The binder covers a mostly helical, largely nonpolar surface of an ANTAR domain-containing protein from Streptomyces, along with the loop residues at its edge. The structures and outcomes below come from a structural model and are plausible predictions that no experiment has checked.

Target sequence: MAQPSHSAEPVDVGAGSDPGVELVQLRRAMRSRGTIDLARGVLMAAFALTPENAWTALVMTSQHTNIKLHRVAQQVVDSVGGVPLPQQVQKRLSAAVAHLASVDGEAGPERDGAAPR

Starting antibody Fv: VH: QVQLQESGPGLVKPSETLSLTCTVSGGSISPILSSWIRQPPGKGLEWIGYINIWYFTLYNPSLKSRVTISVDTAKNQFSLNLNSVTAADTAVYYCARRGYNVSPSSGGGQGFDVWGQGTPVTVSS VL: DIVMTQSPLSLPVTPGEPASMSCRSSQSLLSSDGNSYLDWYLQKPGQSPQLLIYLASNRASGVSDRFSGSGSGTNFTLKISRVEAEDVGVYYCMQTFQRPQTFGPGTKVDIK

Here is the predicted structure of the unmutated complex.
Amino acid sequence: MAQPSHSAEPVDVGAGSDPGVELVQLRRAMRSRGTIDLARGVLMAAFALTPENAWTALVMTSQHTNIKLHRVAQQVVDSVGGVPLPQQVQKRLSAAVAHLASVDGEAGPERDGAAPR
Amino acid sequence: QVQLQESGPGLVKPSETLSLTCTVSGGSISPILSSWIRQPPGKGLEWIGYINIWYFTLYNPSLKSRVTISVDTAKNQFSLNLNSVTAADTAVYYCARRGYNVSPSSGGGQGFDVWGQGTPVTVSS
Amino acid sequence: DIVMTQSPLSLPVTPGEPASMSCRSSQSLLSSDGNSYLDWYLQKPGQSPQLLIYLASNRASGVSDRFSGSGSGTNFTLKISRVEAEDVGVYYCMQTFQRPQTFGPGTKVDIK
Repeated sequence: MAQPSHSAEPVDVGAGSDPGVELVQLRRAMRSRGTIDLARGVLMAAFALTPENAWTALVMTSQHTNIKLHRVAQQVVDSVGGVPLPQQVQKRLSAAVAHLASVDGEAGPERDGAAPR
Repeated sequence: QVQLQESGPGLVKPSETLSLTCTVSGGSISPILSSWIRQPPGKGLEWIGYINIWYFTLYNPSLKSRVTISVDTAKNQFSLNLNSVTAADTAVYYCARRGYNVSPSSGGGQGFDVWGQGTPVTVSS
Repeated sequence: DIVMTQSPLSLPVTPGEPASMSCRSSQSLLSSDGNSYLDWYLQKPGQSPQLLIYLASNRASGVSDRFSGSGSGTNFTLKISRVEAEDVGVYYCMQTFQRPQTFGPGTKVDIK
């Protein structure tokens, strides 16, 4: 039986908090961290990035789209299941990857594949 | 279980364009790297390039000026075009898919875990 | 480009006995994440390559535990604990540390 992948880190919820609210907040925090880690793995596979560059690509994409990092990560993860990556996220993610390739001294990736007809 | 199958002409004339298609079955094309790899007769393997579902591409520098890789998600296919072929482009051409794991501590990608059967292409007058 | 070399280029084997082969890279394949980005593939006669080992030491799904990979940085070894007849073919290492990905020349394994 599979367990949720987000159970690894306890969250210090402070004294005096309602236990029910603390549990919900703890579960939300664990899910959020797990989603970002999943998205990093997807980007490492999809763009042949190092773990550091996959993190940086997510952050740059979040900054340039003004979409929260967790939501960008969720969109990346959802794309594995066939949900299209939003166009603005795809554009900025590709630009971030191209930037990271130029910093490393390799030719930057370019979006030059043919779109579906 | 995902399966890959190459298709295209087995004989191409010099200076023309080699066009191959890889059809994915048993699953959808994922954002994982969809790659072309070739093997000249009696020689080892050479990576040609890859594309993902978001149209990001990267090509082997030795081929970059002549190669285009594209994807058609509606048909569950990705394709290779290699322009201005010569006898040196005679090879068995494979499509392959790179796996991945979901934990950064284990690395992001796995090797090419699914391969097509390969399609021989001869460049000859 | 990272140049990959393999030795021996030809490896005659006897079924039931162990076998070992090596792969070297012209640059370290060790990433800051602690992994060495080196894969091993087997291409049996008349077949496409199949993945055996990824990230130097991880067996791919469905690969017999007779196969093991080891090494880090620039030196890597593939071992077969007990050779079987279906292990005949050419074994390639491949680096995925930097673009373009490059393969070694292969070690051809044949039954004596």

Numbering is sequential along each chain. Binder residues are marked heavy or light, and unmarked residues belong to the target. Each step modifies the incumbent, the best design so far, and is compared with it.

## Step 1

The substitutions are heavy Pro31 to Leu, heavy Asn52 to Arg, heavy Leu58 to Met and light Tyr37 to Leu. Heavy Pro31 rests against Val80, and heavy Asn52 hydrogen-bonds to the Ala46 backbone. Heavy Leu58 grazes Ala107, and light Tyr37 grazes Met44 and Pro51.

Predicted binding is far weaker, and the starting design stays. The model cannot place the variant reliably. A long, charged arginine may not fit where asparagine meets the target backbone, although any of the substitutions could contribute.

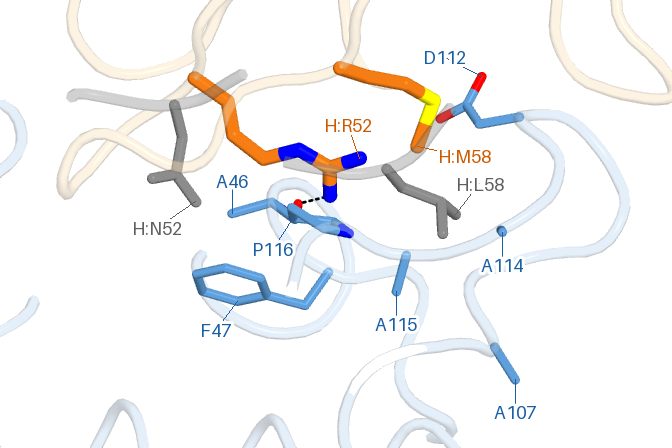
Heavy Asn52 to Arg and heavy Leu58 to Met with Ala46, Phe47 and Ala107; old side chains are gray, new ones orange and target residues blue. These views use one predicted model apiece and draw its polar contacts as dashes; the text counts only contacts that most of the models share.

## Step 2

This step changes heavy Tyr55 to Ile, heavy Phe56 to Met, heavy Tyr100 to Arg and heavy Asn101 to Ser. Heavy Tyr55 lies along Ala114 to Pro116, heavy Phe56 meets Phe47, Val97 and Pro109, and heavy Tyr100 meets Ala45 and Val80. Heavy Asn101 has no lasting contact.

The variant comes out level in the prediction and is not kept. Only heavy Met56 engages the target, at Phe47, Gln90 and Ser94. New contacts from other binder residues to Ala45 and Ala46 may offset the losses.

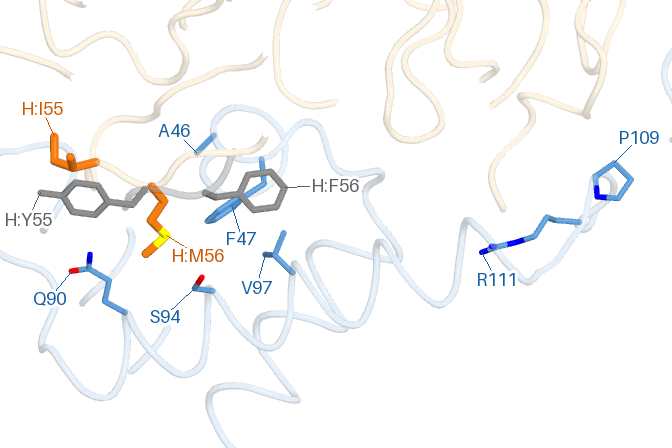
Heavy Phe56 to Met and heavy Tyr55 to Ile, with Phe47, Gln90, Ser94 and Val97.

## Step 3

Two residues that touch Val80 are replaced: heavy Pro31 to Ser and heavy Tyr100 to Val. The tyrosine also reaches Ala45.

Predicted affinity is essentially unchanged, so the incumbent remains. Heavy Ser31 only skims Val80, while heavy Val100 sits against Val42 and Val80. A smaller nonpolar side chain appears adequate in this pose.

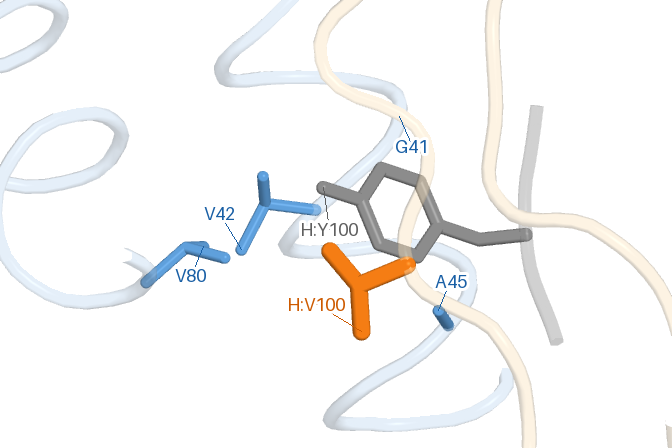
Heavy Tyr100 to Val, with Gly41, Val42, Ala45 and Val80.

## Step 4

Heavy Pro104 to Gly is paired with light Ser31 to Ala. The old residues brush Asp37 and Pro51, respectively.

The variant is predicted to bind more tightly and becomes the incumbent. Light Ala31 settles against Pro51, a suitable partner for a methyl group, while heavy Gly104 grazes Leu38. The pose moves, bringing heavy Ile32 to Ala46, heavy Trp54 to Val76 and heavy Tyr100 to Gly41. Greater loop flexibility may allow this, but the two effects cannot be separated.

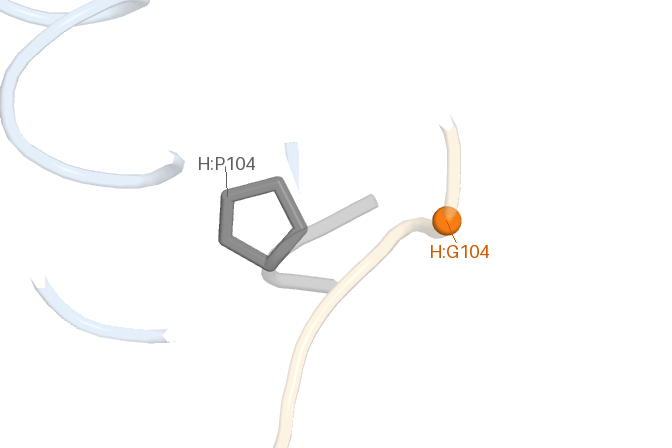
Heavy Pro104 to Gly, with the old binder overlaid on the new pose.

## Step 5

The substitutions are heavy Tyr100 to Asn and light Tyr37 to Asn. The heavy-chain ring covers Gly41, Val42 and Ala45, and the light-chain ring meets Met44.

Predicted affinity decreases, and both are discarded. Heavy Asn100 only skims Val80, light Asn37 loses contact, and heavy Trp54 gives up its backbone hydrogen bond to Gln90. Small polar amides probably cover this nonpolar helix face poorly.

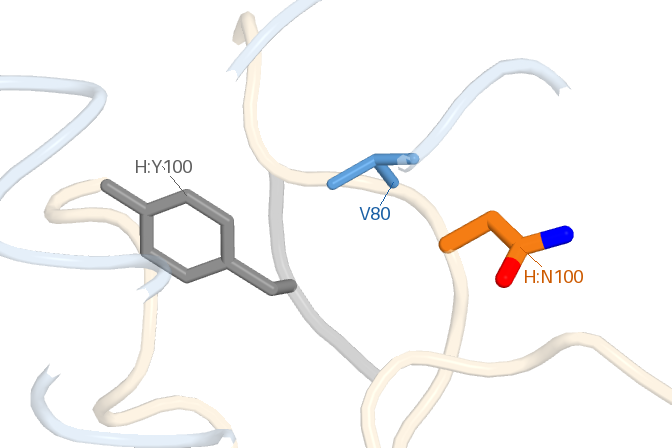
Heavy Tyr100 to Asn with Val80, the old binder overlaid on the new pose.

## Step 6

Here the changes are heavy Ile32 to Arg, heavy Tyr100 to Arg, light Phe97 to Leu and light Gln101 to Asn. Heavy Ile32 lies on Ala45 and Ala46, beside heavy Tyr100 on Gly41, Val42 and Ala45. Light Phe97 meets Thr50, and light Gln101 brushes Ala48.

The variant is inferior by the score and is dropped. Both arginines make only glancing contact, and both new light-chain residues disengage. This part of the helix offers no countercharge, a possible cause, although heavy Arg100 was tolerated in the different setting of step 2.

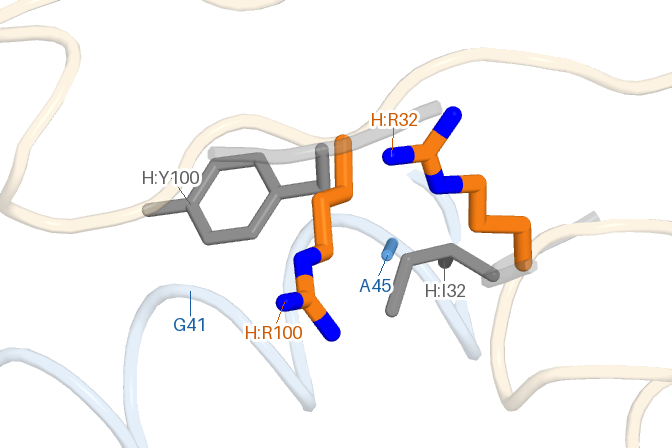
Heavy Tyr100 to Arg and heavy Ile32 to Arg, overlaid in the new pose with Gly41 and Ala45.

## Step 7

This step combines heavy Ile53 to Leu, heavy Arg98 to Leu, heavy Gly107 to Leu and light Arg99 to His. The heavy-chain residues make marginal contact, respectively, with Ser79, with Ala45 and Ala48, and with Met44. Light Arg99 touches Ala48 and hydrogen-bonds to the Phe47 backbone.

Predicted binding is much stronger, and this becomes the incumbent. Heavy Leu98 rests on Ala45 and heavy Leu107 on Gly41 and Met44. Heavy Leu53 grazes Ala46 and Val80, and light His99 grazes Asp104. Glycine and alanine leave room for leucines to approach the helix, and the added nonpolar burial plausibly outweighs the lost hydrogen bond.

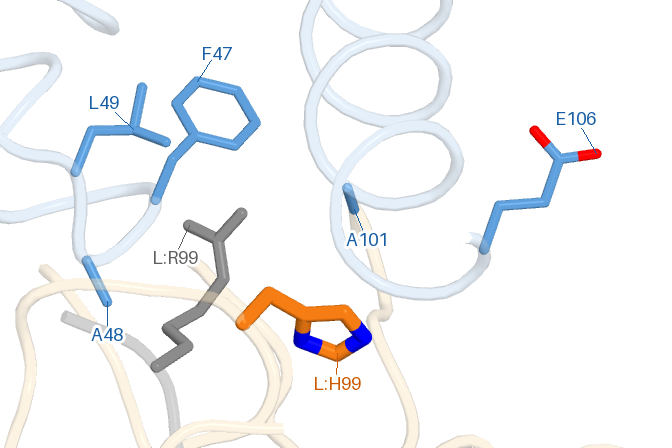
Light Arg99 to His, with Phe47, Ala48, Ala101 and Glu106.

## Step 8

The substitutions are heavy Ile32 to Leu, heavy Gly108 to Gln, light Tyr37 to Phe and light Gln98 to Arg. Heavy Ile32 contacts Ala45 and Ala46, heavy Gly108 skims Gly41, Met44 and Ala45, and light Tyr37 meets Pro51. Light Gln98 has no regular partner.

The variant comes out behind in the prediction and is set aside. Heavy Leu32 moves to Val80 and light Phe37 to Met44, while heavy Gln108 and light Arg98 stay clear. Heavy Tyr100 leaves Ala45 and heavy Leu107 leaves Met44, so thinner coverage of the helix may be responsible.

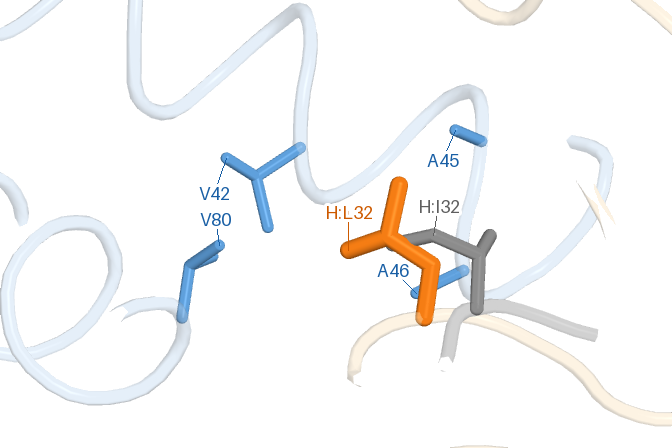
Heavy Ile32 to Leu, with Val42, Ala45, Ala46 and Val80.

## Step 9

Heavy Gly108 to Ser accompanies light Thr96 to Ile. The glycine skims Gly41, Met44 and Ala45, whereas the threonine has no lasting contact.

This variant is predicted to bind more weakly, and the incumbent holds. Neither new residue engages the target, and heavy Tyr100 and heavy Leu107 again leave Ala45 and Met44. Replacing the glycine may reshape the loop, with nothing here to make good those losses.

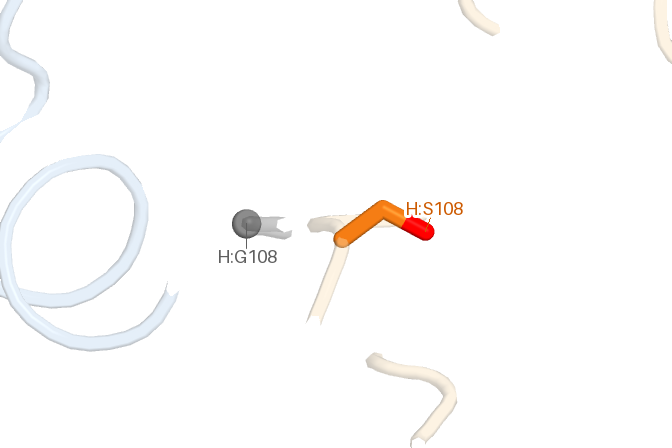
Heavy Gly108 to Ser, with the old binder overlaid on the new pose.

## Step 10

The changes are heavy Asn52 to Trp, heavy Phe56 to Gln, heavy Leu107 to Thr and light Gln98 to Tyr. Heavy Asn52 hydrogen-bonds to the Ala46 backbone, heavy Phe56 contacts Phe47, Ser94, Val97 and Ala98, and heavy Leu107 covers Gly41 and Met44. Light Gln98 is unengaged.

Predicted affinity decreases sharply, and the variant is rejected. No dependable pose emerges. As in step 1, a bulky replacement for heavy Asn52 may crowd Ala46, but two nonpolar contact residues also turn polar.

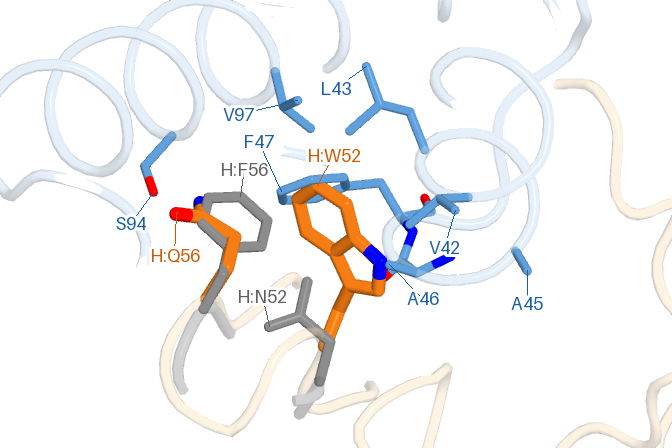
Heavy Asn52 to Trp and heavy Phe56 to Gln, placed in the earlier pose with Ala46, Phe47, Ser94 and Val97.

## Step 11

Heavy Phe56 to Leu is combined with light Asp33 to Ala. The phenylalanine spans Phe47, Ser94, Val97 and Ala98, and the aspartate lies against Pro51.

The variant falls far behind in the prediction and is not retained. Heavy Leu56 keeps Phe47 and Ser94 but misses Val97 and Ala98, and light Ala33 loses Pro51. Either loss may matter. Methionine at heavy position 56 was tolerated in step 2, so reach may count for more than aromaticity.

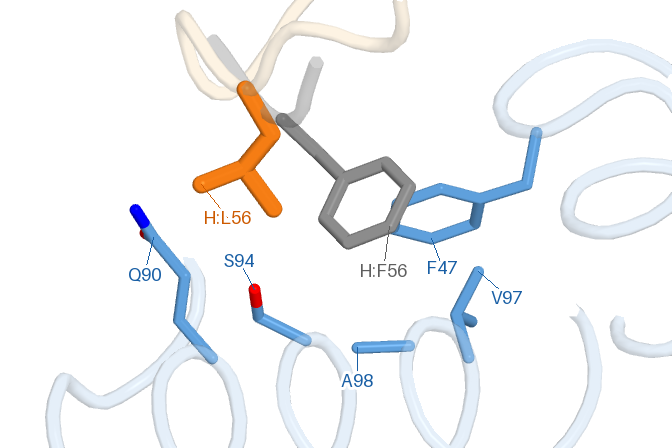
Heavy Phe56 to Leu, with Phe47, Ser94, Val97 and Ala98.

## Step 12

The substitutions are heavy Ser105 to Gly and light Phe97 to Tyr. The serine has no stable partner, and the phenylalanine touches Thr50.

The two designs are comparable by the score, so the incumbent stands. Light Tyr97 keeps Thr50, heavy Gly105 remains unengaged, and heavy Leu107 trades Met44 for Arg33. The added hydroxyl seems to be accommodated without benefit.

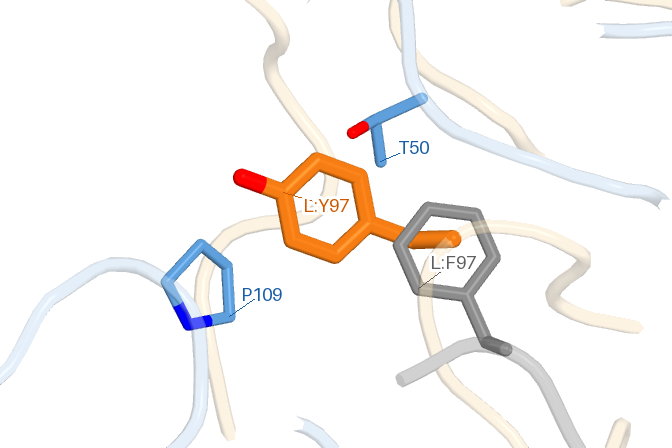
Light Phe97 to Tyr, with Thr50 and Pro109.

## Step 13

This step brings together heavy Ser106 to Lys, heavy Gly108 to Gln, heavy Gly109 to Pro and light Tyr37 to Phe. Heavy Ser106 is unengaged, heavy Gly108 skims Gly41, Met44 and Ala45, heavy Gly109 brushes Ala45, and light Tyr37 meets Pro51.

Predicted affinity increases, giving a new incumbent. Heavy Pro109 lies against Met44 and Ala45, and light Phe37 spans Met44, Thr50 and Pro51. Heavy Lys106 grazes Leu38, heavy Gln108 stays clear, and heavy Ser105 gains a backbone-to-backbone hydrogen bond with Leu38. Heavy Tyr100 and heavy Leu107 leave Ala45 and Met44 as in steps 8 and 9, but the proline now covers both. This may explain why the glutamine and phenylalanine fare better than in step 8.

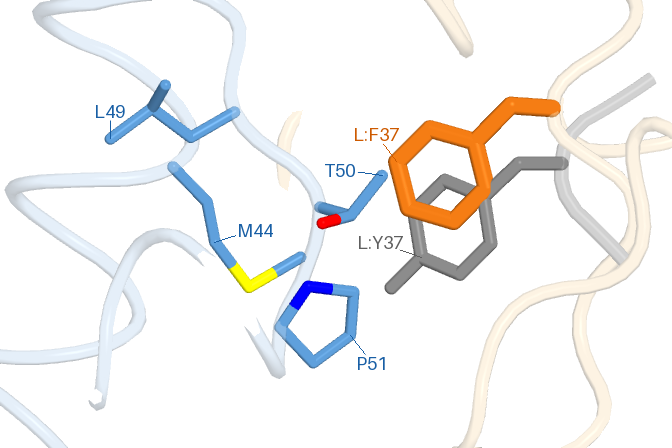
Light Tyr37 to Phe, with Met44, Leu49, Thr50 and Pro51.

## Step 14

The changes are heavy Leu33 to Ile, heavy Trp54 to Thr, heavy Leu58 to Met and light Phe97 to His. Heavy Trp54 fills a pocket lined by Val42, Leu43, Ala46, Phe47, Val76, Leu85 and Leu93, with hydrogen bonds to Ser79 and Gln90. Heavy Leu33 skims Ala45 to Ala48, heavy Leu58 meets Ala101, and light Phe97 meets Thr50.

The variant is predicted to bind far more weakly and is discarded. Heavy Thr54 retains only Leu85 and the backbone bond to Gln90. Heavy Ile33 draws closer to the helix, heavy Met58 loosens, and light His97 keeps Thr50. The emptied pocket is the likeliest cause.

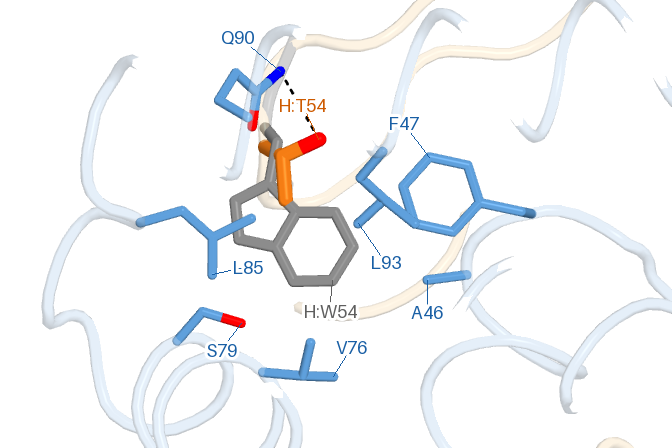
Heavy Trp54 to Thr, with Phe47, Val76, Ser79, Leu85, Gln90 and Leu93.

## Step 15

The substitutions are heavy Ser30 to Asn, heavy Ile32 to Leu, heavy Ser105 to Gly and light Phe37 to Tyr. Heavy Ser30 is unengaged, and heavy Ile32 covers Val42, Ala45 and Ala46. Heavy Ser105 touches Gly34 and bonds to the Leu38 backbone, while light Phe37 spans Met44, Thr50 and Pro51.

Predicted binding is about the same, and the incumbent is kept. Heavy Asn30 stays clear, heavy Leu32 exchanges Val42 for Val80, heavy Gly105 loses the bond, and light Tyr37 loses Thr50. A new hydrogen bond from heavy Tyr100 to Glu22 may compensate.

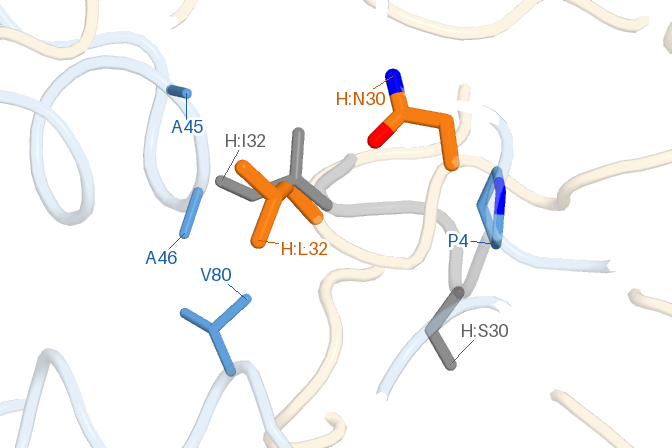
Heavy Ile32 to Leu and heavy Ser30 to Asn, overlaid in the new pose with Ala45, Ala46 and Val80.

## The resulting design

The best design is that of step 13, which also carries the substitutions of steps 4 and 7. Its interface is modelled with confidence, and its predicted binding is far stronger than at the start.

Final sequence: VH: QVQLQESGPGLVKPSETLSLTCTVSGGSISPILSSWIRQPPGKGLEWIGYINLWYFTLYNPSLKSRVTISVDTAKNQFSLNLNSVTAADTAVYYCARLGYNVSGSKLQPQGFDVWGQGTPVTVSS VL: DIVMTQSPLSLPVTPGEPASMSCRSSQSLLASDGNSFLDWYLQKPGQSPQLLIYLASNRASGVSDRFSGSGSGTNFTLKISRVEAEDVGVYYCMQTFQHPQTFGPGTKVDIK

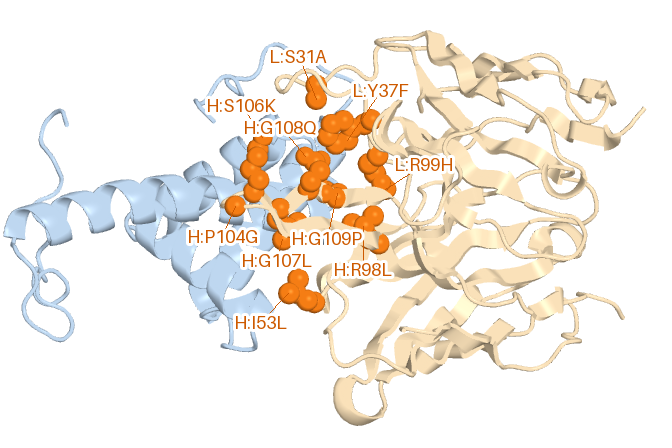
The final complex, with the target pale blue, the binder pale orange and side chains that differ from the start as orange spheres.

The predictions favor a large aromatic residue at heavy position 54, filling the pocket between Phe47, Val76 and Leu93, and a far-reaching nonpolar one at heavy 56, beside Phe47 and Val97. They favor a compact asparagine at heavy 52 for bonding to the Ala46 backbone. The helix face from Gly41 to Ala46 suits aliphatic cover, supplied by heavy Ile32, heavy Leu98, heavy Leu107 and heavy Pro109. Around Met44, Thr50 and Pro51, the preferred designs have light Ala31, light Asp33 and aromatic rings at light 37 and 97.

Because the substitutions come in groups, individual assignments remain inferences. The predictions argue against enlarging heavy Asn52, shrinking heavy Trp54, substituting Leu or Gln for heavy Phe56, replacing the helix's nonpolar cover with polar or charged groups, and reshaping the loop at heavy 108 in a way that leaves Met44 and Ala45 less covered.